The target is the probable endopeptidase NlpC, with this sequence: MRFCLILITALLLAGCSHHKAPPPNARLSDSITVIAGLNDQLQSWHGTPYRYGGMTRRGVDCSGFVVVTMRDRFDLQLPRETKQQASIGTQIDKDELLPGDLVFFKTGSGQNGLHVGIYDTNNQFIHASTSKGVMRSSLDNVYWQKNFWQARRI

The site on NlpC combines a helical face with a strand and nearby loops. It is met by a 76-residue minibinder, which starts as: QRDPRYKYARVTFTYEQDGEIKTAEISFKAPKSRPYAYIVSYLGSKKKPKTKEEAVEELKRLFAERDMEFIELKEI

In silico complex, binder last:
């Protein structure tokens, strides 16, 4: 009788080892579809000027661009502010980024010194740049490397 | 500029949006040891192609499953 109890306990403990980073939201789970959606969004919004509090083609801020992109392309509702976006989902290592992950930076400008973009592919992301408006930038660029804070999978 | 530890490649594909055919490109900075397996894995495949030709076959399948069209895998 004692040995049977030990075997049952070991099986139950083995089941708990499945705690890993959750998968992406179902709306972002297909990387090819996400890449196409981000490509369309960038083609449509490229060059839109930066405007604090903005959410339109006439002007948009970094977290506003995330909100409109996720809403319009992927039917996802996200918090409006960068600080709130930085606390959702699961933290992801820079080496494990997938299309649709959020990348956050401590730039000292923008919304409370924080900046956010949407990861695309090949170490690149789309965002509303404070100086250049909506564009694609690279995590290999020295400025974005230096200011990188965290990444989040929704 | 380019890091010799990596193979740089570009995948070109087309898809339809609002009645228009759109072209998109995906740039890869793939490890030289397994560049083709890296590329298809990034796009959601569990296959591990060892040659460009095997990777092209899998890429065609991946895009076709989504009603998209693979155009080209170009090493740069």
């Amino acid at each position: 009788m004692r040995f049977c109890l030990i075997l049952i306990t070991a099986l139950l403990l083995a089941g708990c080892s499945h705690h890993k980073a959750p998968p992406p939201n179902a709306r972002l789970s297909d990387s090819i579809t996400v890449i196409a959606g981000l490509n369309d969004q960038l083609q449509s919004w490229h060059g839109t000027p930066y405007r604090y509090g903005g959410m339109t083609r006439r002007g948009v801020d970094c977290s506003g661009f995330v909100v409109v992109t996720m809403r319009d392309r992927f039917d996802l509702q996200l918090p409006r502010e960068t600080k709130q976006q930085a606390s959702i989902g699961t933290q992801i290592d820079k080496d494990e980024l997938l299309p649709g992950d959020l990348v956050f930076f401590k730039t000292g400008s923008g919304q409370n010194g924080l900046h956010v973009g949407i990861y695309d592919t090949n170490n690149q992301f789309i965002h509303a740049s404070t100086s250049k408006g909506v564009m694609r930038s690279s995590l290999d660029n020295v400025y974005w490397q230096k200011n990188f804070w965290q990444a989040r999978r929704i | 500029q380019r890091d010799p530890r990596y193979k740089y490649a570009r995948v070109t594909f087309t898809y339809e949006q609002d009645g228009e055919i759109k072209t998109a490109e995906i740039s890869f900075k793939a490890p030289k040891s397994r560049p083709y397996a890296y590329i298809v894995s990034y796009l959601g495949s569990k296959k591990k192609p060892k040659t460009k030709e095997e990777a092209v076959e899998e890429l065609k399948r991946l895009f076709a499953e989504r009603d998209m069209e693979f155009i080209e895998l170009k090493e740069i």

The target's helical face offers S31, I32, T33, I35, A36, N39, D40 and Q43. Its strand contributes Y119, D120 and T121, and its loops add D30, L97, L98, P99 and N122. All structures and binding outcomes here are computed predictions, not measurements.

Each step makes one mutation in the binder and compares the variant with the incumbent, the best design so far. A mutation is carried forward only if it improves on the incumbent.

Q: Which better describes the Y15E variant: a stronger predicted binder than the incumbent, or a weaker one?

A: A weaker one. Y15, on the binder's first strand, lies against target A36 and D40 and hydrogen-bonds to N39, D40 and the backbone of A36. Glutamate gives up these contacts and puts a negative charge near the acidic D40, and the pose shifts. Lost bonds and charge repulsion probably both contribute. The starting design stays the incumbent.

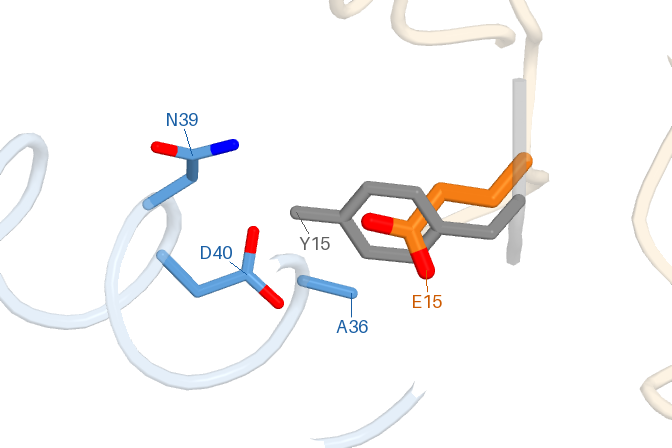
Y15E, with the old side chain in gray, the new one in orange and target A36, N39 and D40 in blue. The close-ups each come from a single predicted structure, whose polar contacts are dashed; a bond that most other predictions lack is treated as absent in the text.

Q: Is predicted binding to the target worse or better with R66A?

A: Far worse. From the binder's second helix, R66 forms a salt bridge with target D30 and rests against both D30 and I32. Alanine keeps only the contact with I32. Binder Y42 gains a hydrogen bond to the backbone of target D120, and binder M68 meets target A36, but these evidently do not compensate.

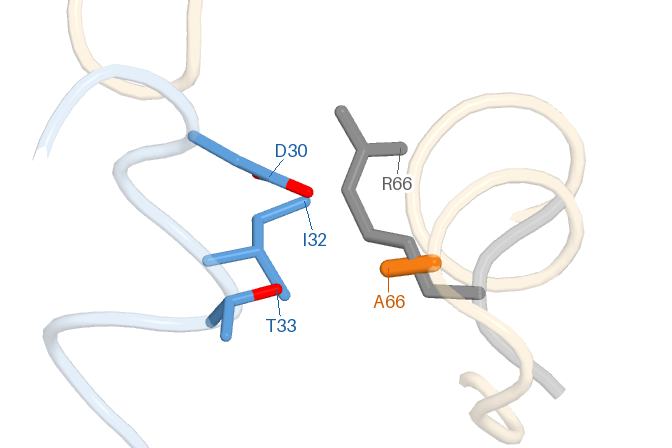
R66A beside target D30, I32 and T33.

Q: What's the verdict on R66V?

A: Unfavourable, with much weaker predicted binding. Valine offers more nonpolar surface than alanine, yet it too touches only target I32. Neither replacement can pair with target D30, which suggests that arginine's charge, its reach or both matter here.

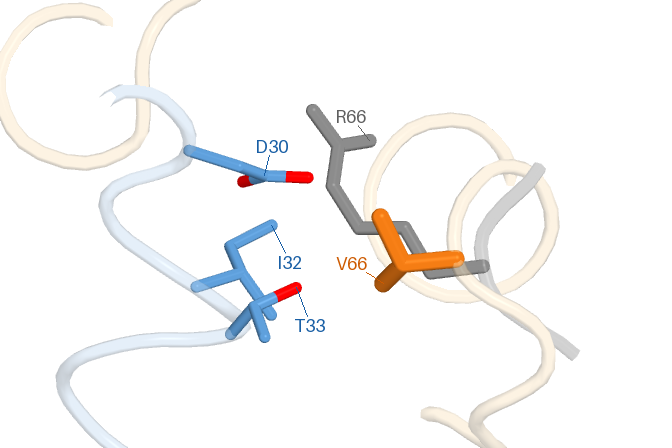
R66V with target D30, I32 and T33.

Q: True or false: relative to the incumbent, M68S would favour binding to the target.

A: False; it is predicted to disfavour binding strongly. M68 sits in a binder loop and lays its long, nonpolar side chain against target I32. The small, polar serine makes no lasting contact. The pose shifts, and binder Y42 trades target T121 for L98. Losing the hydrophobic cover over I32 is a likely cause.

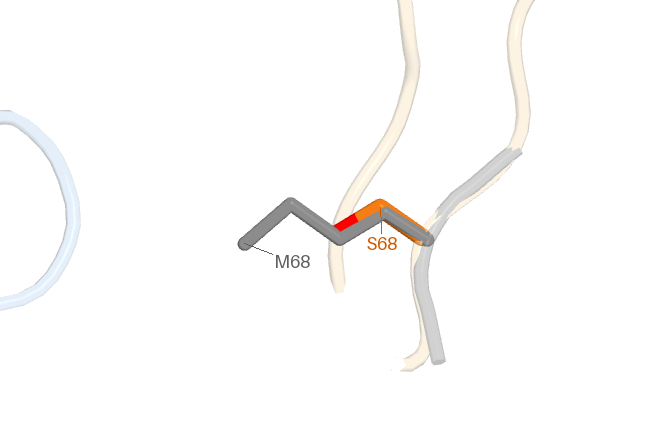
M68S, with the old binder laid onto the new pose and no target residue near enough to draw.

Q: What happens to affinity for the target when L43I is introduced into the binder?

A: Predicted affinity falls sharply. L43, on the binder's first helix, contacts target I32, and so does isoleucine. Elsewhere, binder F13 gains contact with I32, while binder Y42 loses target T121. These changes do not readily explain so large a loss. Isoleucine branches closer to the backbone than leucine does, and may fit this helical position less well.

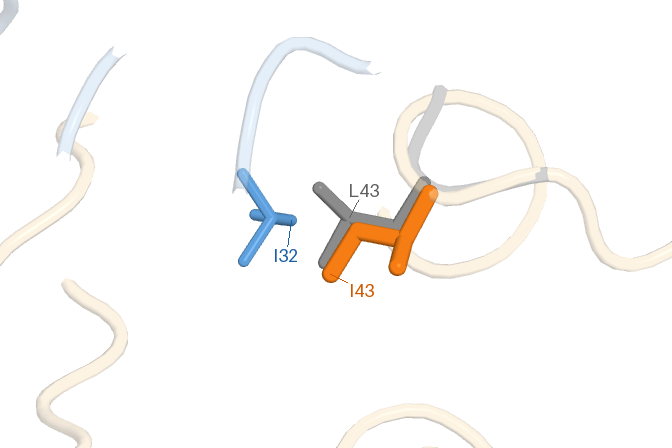
L43I and target I32, with the old binder laid onto the new pose.

Q: If the M68V variant were made, would it lose grip on the target?

A: Yes, its grip is expected to loosen greatly. Valine is nonpolar like methionine, but it only grazes target I32, and the binder adopts a different pose. Together with the serine result, this suggests that the loop position needs length as well as hydrophobicity.

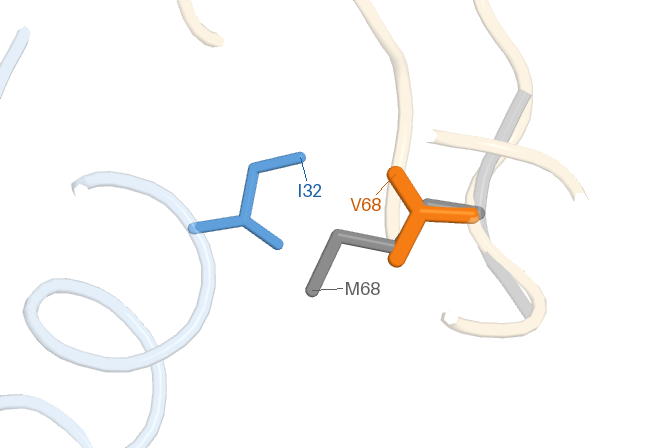
M68V and target I32, with the old binder superimposed on the new pose.

Q: Which better describes the S27D variant: a stronger predicted binder than the incumbent, or a weaker one?

A: A stronger binder. Position 27, on the binder's second strand, lies against target N122 as either serine or aspartate. The differences appear elsewhere: binder K22 gains a hydrogen bond to target Q43, and binder Y42 loses contact with target T121. The new bond may help, but the local contacts do not explain the gain. The S27D variant becomes the incumbent.

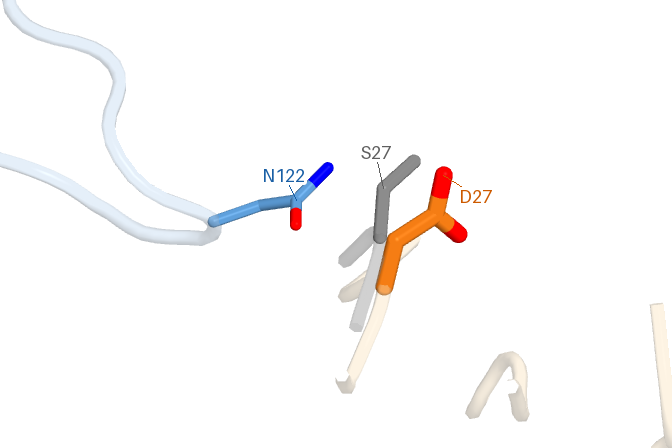
S27D next to target N122.

Q: Is predicted binding to the target worse or better with R66M?

A: Far worse. Methionine approaches arginine's length but lacks the charge for a salt bridge with target D30. The variant cannot be placed reliably on the target, so its contacts are unknown and that explanation remains tentative.

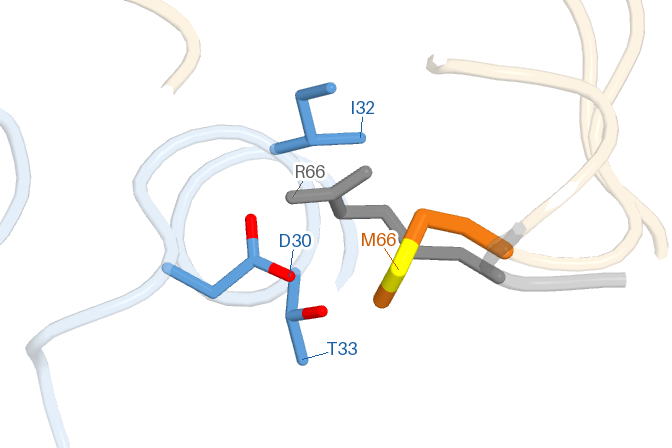
R66M shown with target D30, I32 and T33.

Q: What's the verdict on L43F?

A: Unfavourable, with a large drop in predicted binding. Phenylalanine still meets target I32, but the pose shifts. Binder Y15 loses its hydrogen bonds to target N39 and the A36 backbone, while the backbone of binder E25 gains one to target N122. Since isoleucine also fares badly, position 43 seems to depend on leucine's particular shape.

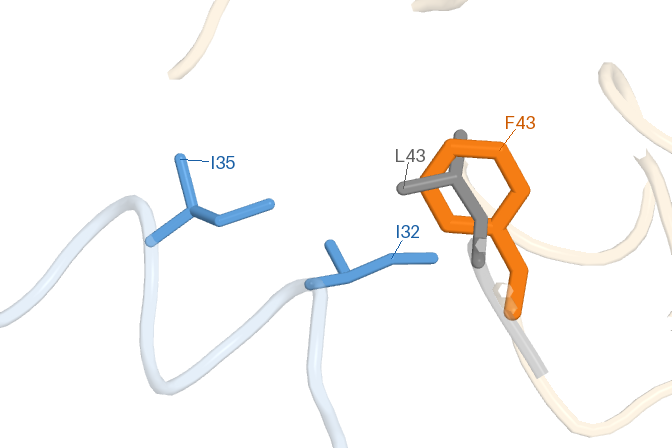
L43F beside target I32 and I35.

Q: True or false: relative to the incumbent, I21L would favour binding to the target.

A: False; predicted binding is essentially unaffected. Position 21 is on the binder's second strand, and neither side chain keeps up any contact with the target. That probably explains why exchanging isoleucine and leucine matters so much less here than at position 43. The incumbent keeps I21.

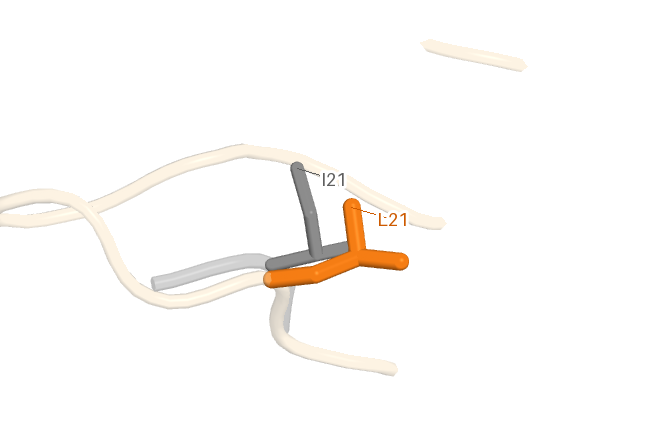
I21L, with no target residue close enough to be drawn.

Q: What happens to affinity for the target when R66L is introduced into the binder?

A: Predicted affinity falls steeply. Leucine touches both target D30 and I32, as arginine does, but forms no salt bridge. Alanine, valine, methionine and leucine differ in size and shape, yet all do badly, so their shared lack of a positive charge is the likeliest reason.

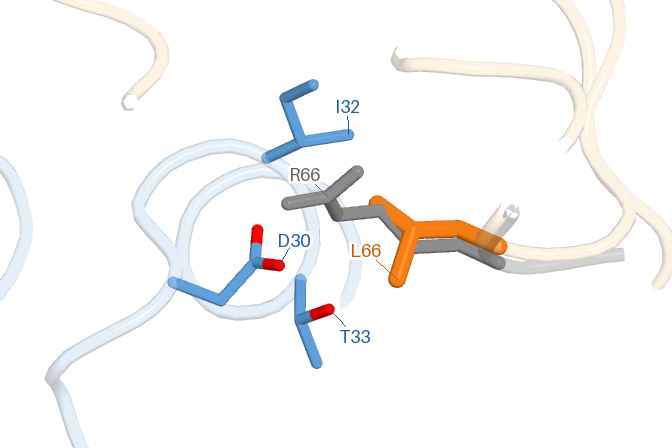
R66L alongside target D30, I32 and T33.

Q: If the Y15K variant were made, would it lose grip on the target?

A: Yes, its grip is predicted to loosen. Lysine forms a salt bridge with target D40 but gives up tyrosine's hydrogen bonds and close fit along A36, N39 and D40. The pose shifts, binder Q17 parts from D40, and binder K22 loses its bond to target Q43. With both an acid and a base falling short, the ring and hydroxyl appear to be worth more here than a charge.

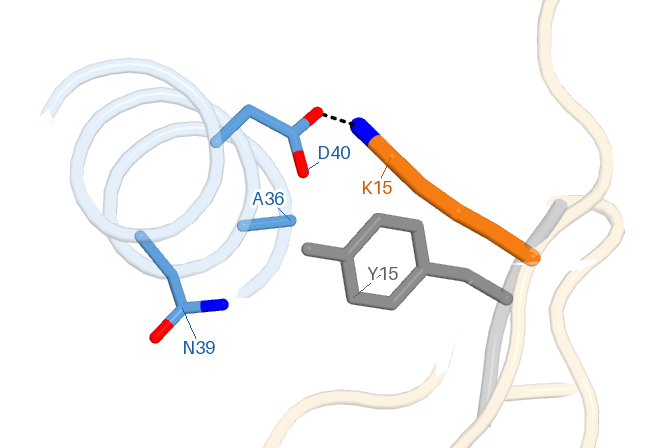
Y15K with target A36, N39 and D40.

Q: Which better describes the Q17S variant: a stronger predicted binder than the incumbent, or a weaker one?

A: A stronger binder. Q17, on the binder's first strand, simply rests against target D40, whereas serine hydrogen-bonds to it. A hydroxyl is a good donor to a carboxylate, and a short side chain has little flexibility to lose on binding, so both may contribute. The incumbent is now S27D/Q17S.

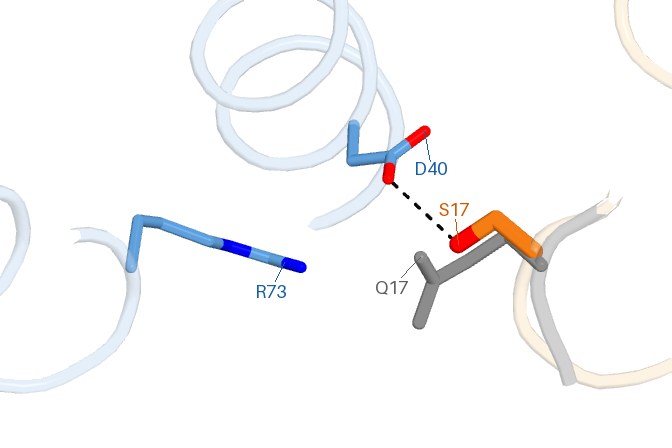
Q17S near target D40 and R73.

Q: Is predicted binding to the target worse or better with D18G?

A: Neither; it is about the same. D18 lies in a binder loop and has no persistent contact with the target, nor does glycine. Removing the charge and freeing the backbone seem to matter little here, and the mutation is not kept.

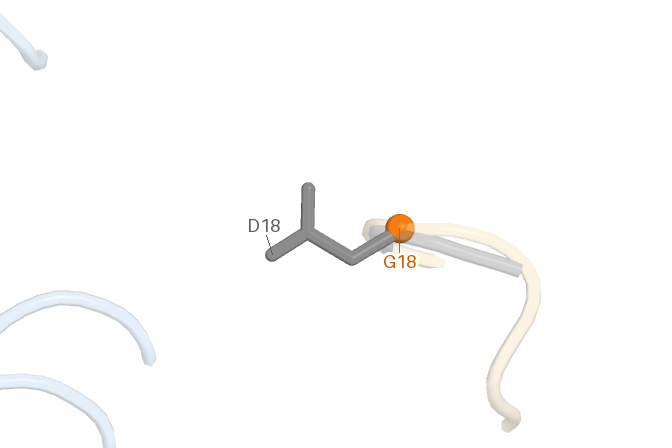
D18G, with the old binder laid onto the new pose and no target residue within drawing range.

Q: What's the verdict on Y42I?

A: Neutral, with predicted binding roughly unchanged. Y42, on the binder's first helix, leans on target L98 and P99. Isoleucine loses those contacts, while its backbone makes a hydrogen bond to target S31. Either the changes offset each other or the ring contributes little. The incumbent retains Y42.

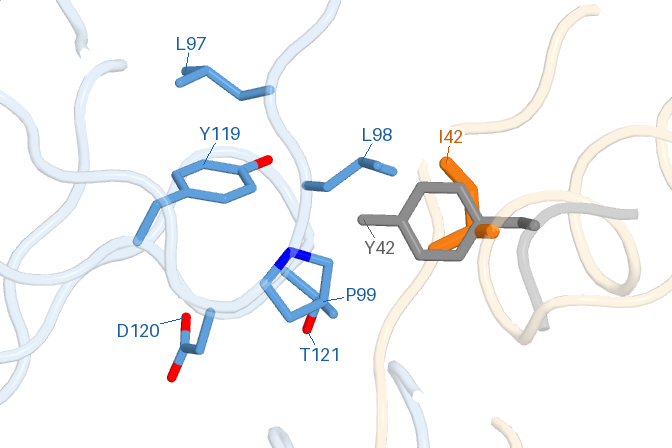
Y42I with target L97, L98, P99, Y119, D120 and T121.

Q: True or false: relative to the incumbent, E57A would favour binding to the target.

A: False; binding is expected to stay much the same. Neither glutamate nor alanine engages the target steadily from this spot on the binder's second helix. Both suit a helix, so the fold probably has little reason to change. E57 stays.

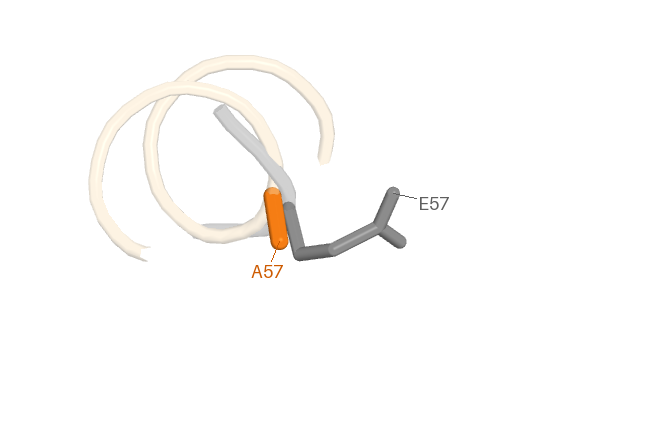
E57A, with no target residue near enough to show.

Q: What happens to affinity for the target when A24V is introduced into the binder?

A: Predicted affinity rises. A24, on the binder's second strand, only brushes target N39, while the larger valine settles against it. Along the same strand, binder E20 gains a hydrogen bond to target Q43, and the backbones of E25 and D27 bond to target N122. Valine favours strand geometry, so it may both fill a gap and steady this edge. The incumbent becomes S27D/Q17S/A24V.

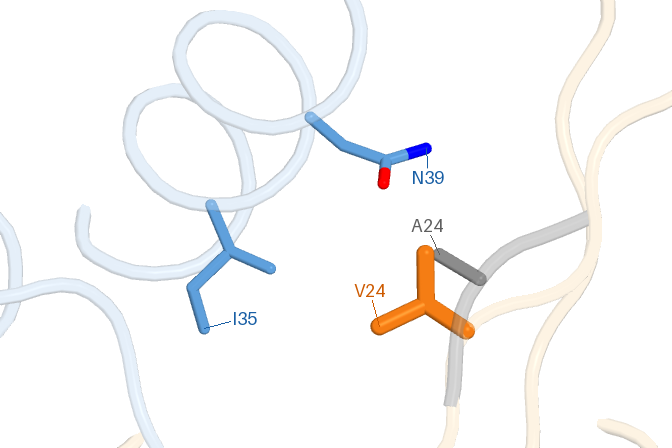
A24V beside target I35 and N39.

Q: If the Y42F variant were made, would it lose grip on the target?

A: No, its modelled grip stays about the same. Phenylalanine keeps the contacts with target L98 and P99, adds T121 and makes a backbone hydrogen bond to S31. The pose shifts, however, and binder E25 loses its backbone bond to target N122 while binder I26 leaves target I35. Gains and losses may cancel, and the tyrosine hydroxyl looks dispensable. The incumbent is unchanged.

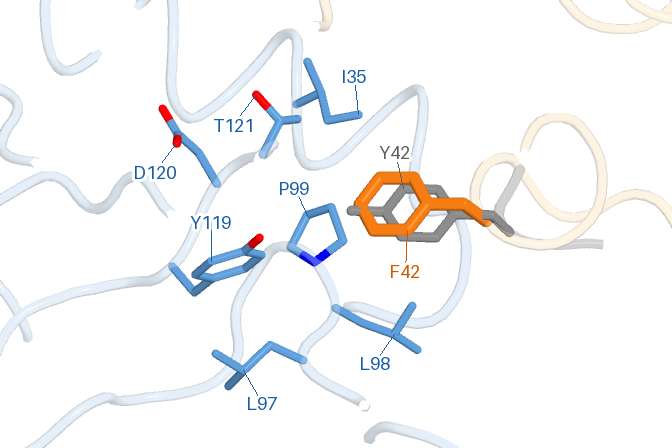
Y42F with target I35, L97, L98, P99, Y119, D120 and T121.

The best design overall is S27D/Q17S/A24V. It is predicted to bind far better than the starting design, and its interface is modelled with confidence. Its sequence is: QRDPRYKYARVTFTYESDGEIKTVEIDFKAPKSRPYAYIVSYLGSKKKPKTKEEAVEELKRLFAERDMEFIELKEI

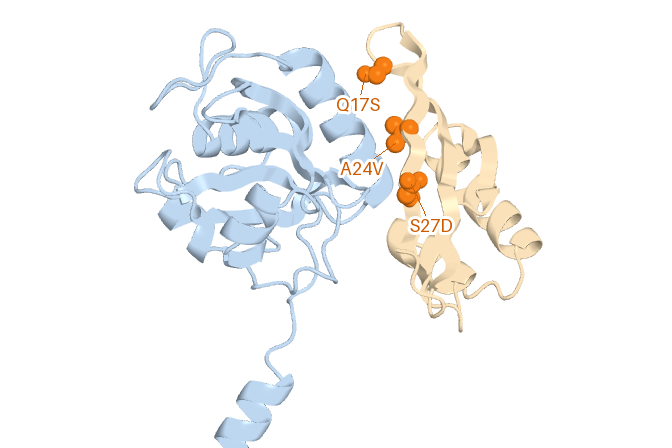
The whole final complex, with the target in pale blue, the binder in pale orange and the side chains that differ from the start as orange spheres.

The predictions favour a binder that surrounds target I32 with well-fitted nonpolar side chains, here L43, F63 and M68, and pairs the neighbouring target D30 with arginine at binder position 66. This is the least forgiving region tested. Avoid uncharged replacements at 66, shorter side chains at 68, and isoleucine or phenylalanine at 43.

Around target A36, N39 and D40, the predictions favour neutral hydrogen-bond donors: tyrosine at binder position 15, where a charge of either sign does worse, and serine at 17. On the binder's second strand, they favour valine at 24 against target N39 and, for less clear reasons, aspartate at 27 beside target N122. That strand also hydrogen-bonds to target N122 through its backbone and to target Q43 through E20 and K22. Binder position 42 accepts tyrosine, phenylalanine or isoleucine about equally, and the mutations tried away from the interface, at 18, 21 and 57, bring no predicted benefit.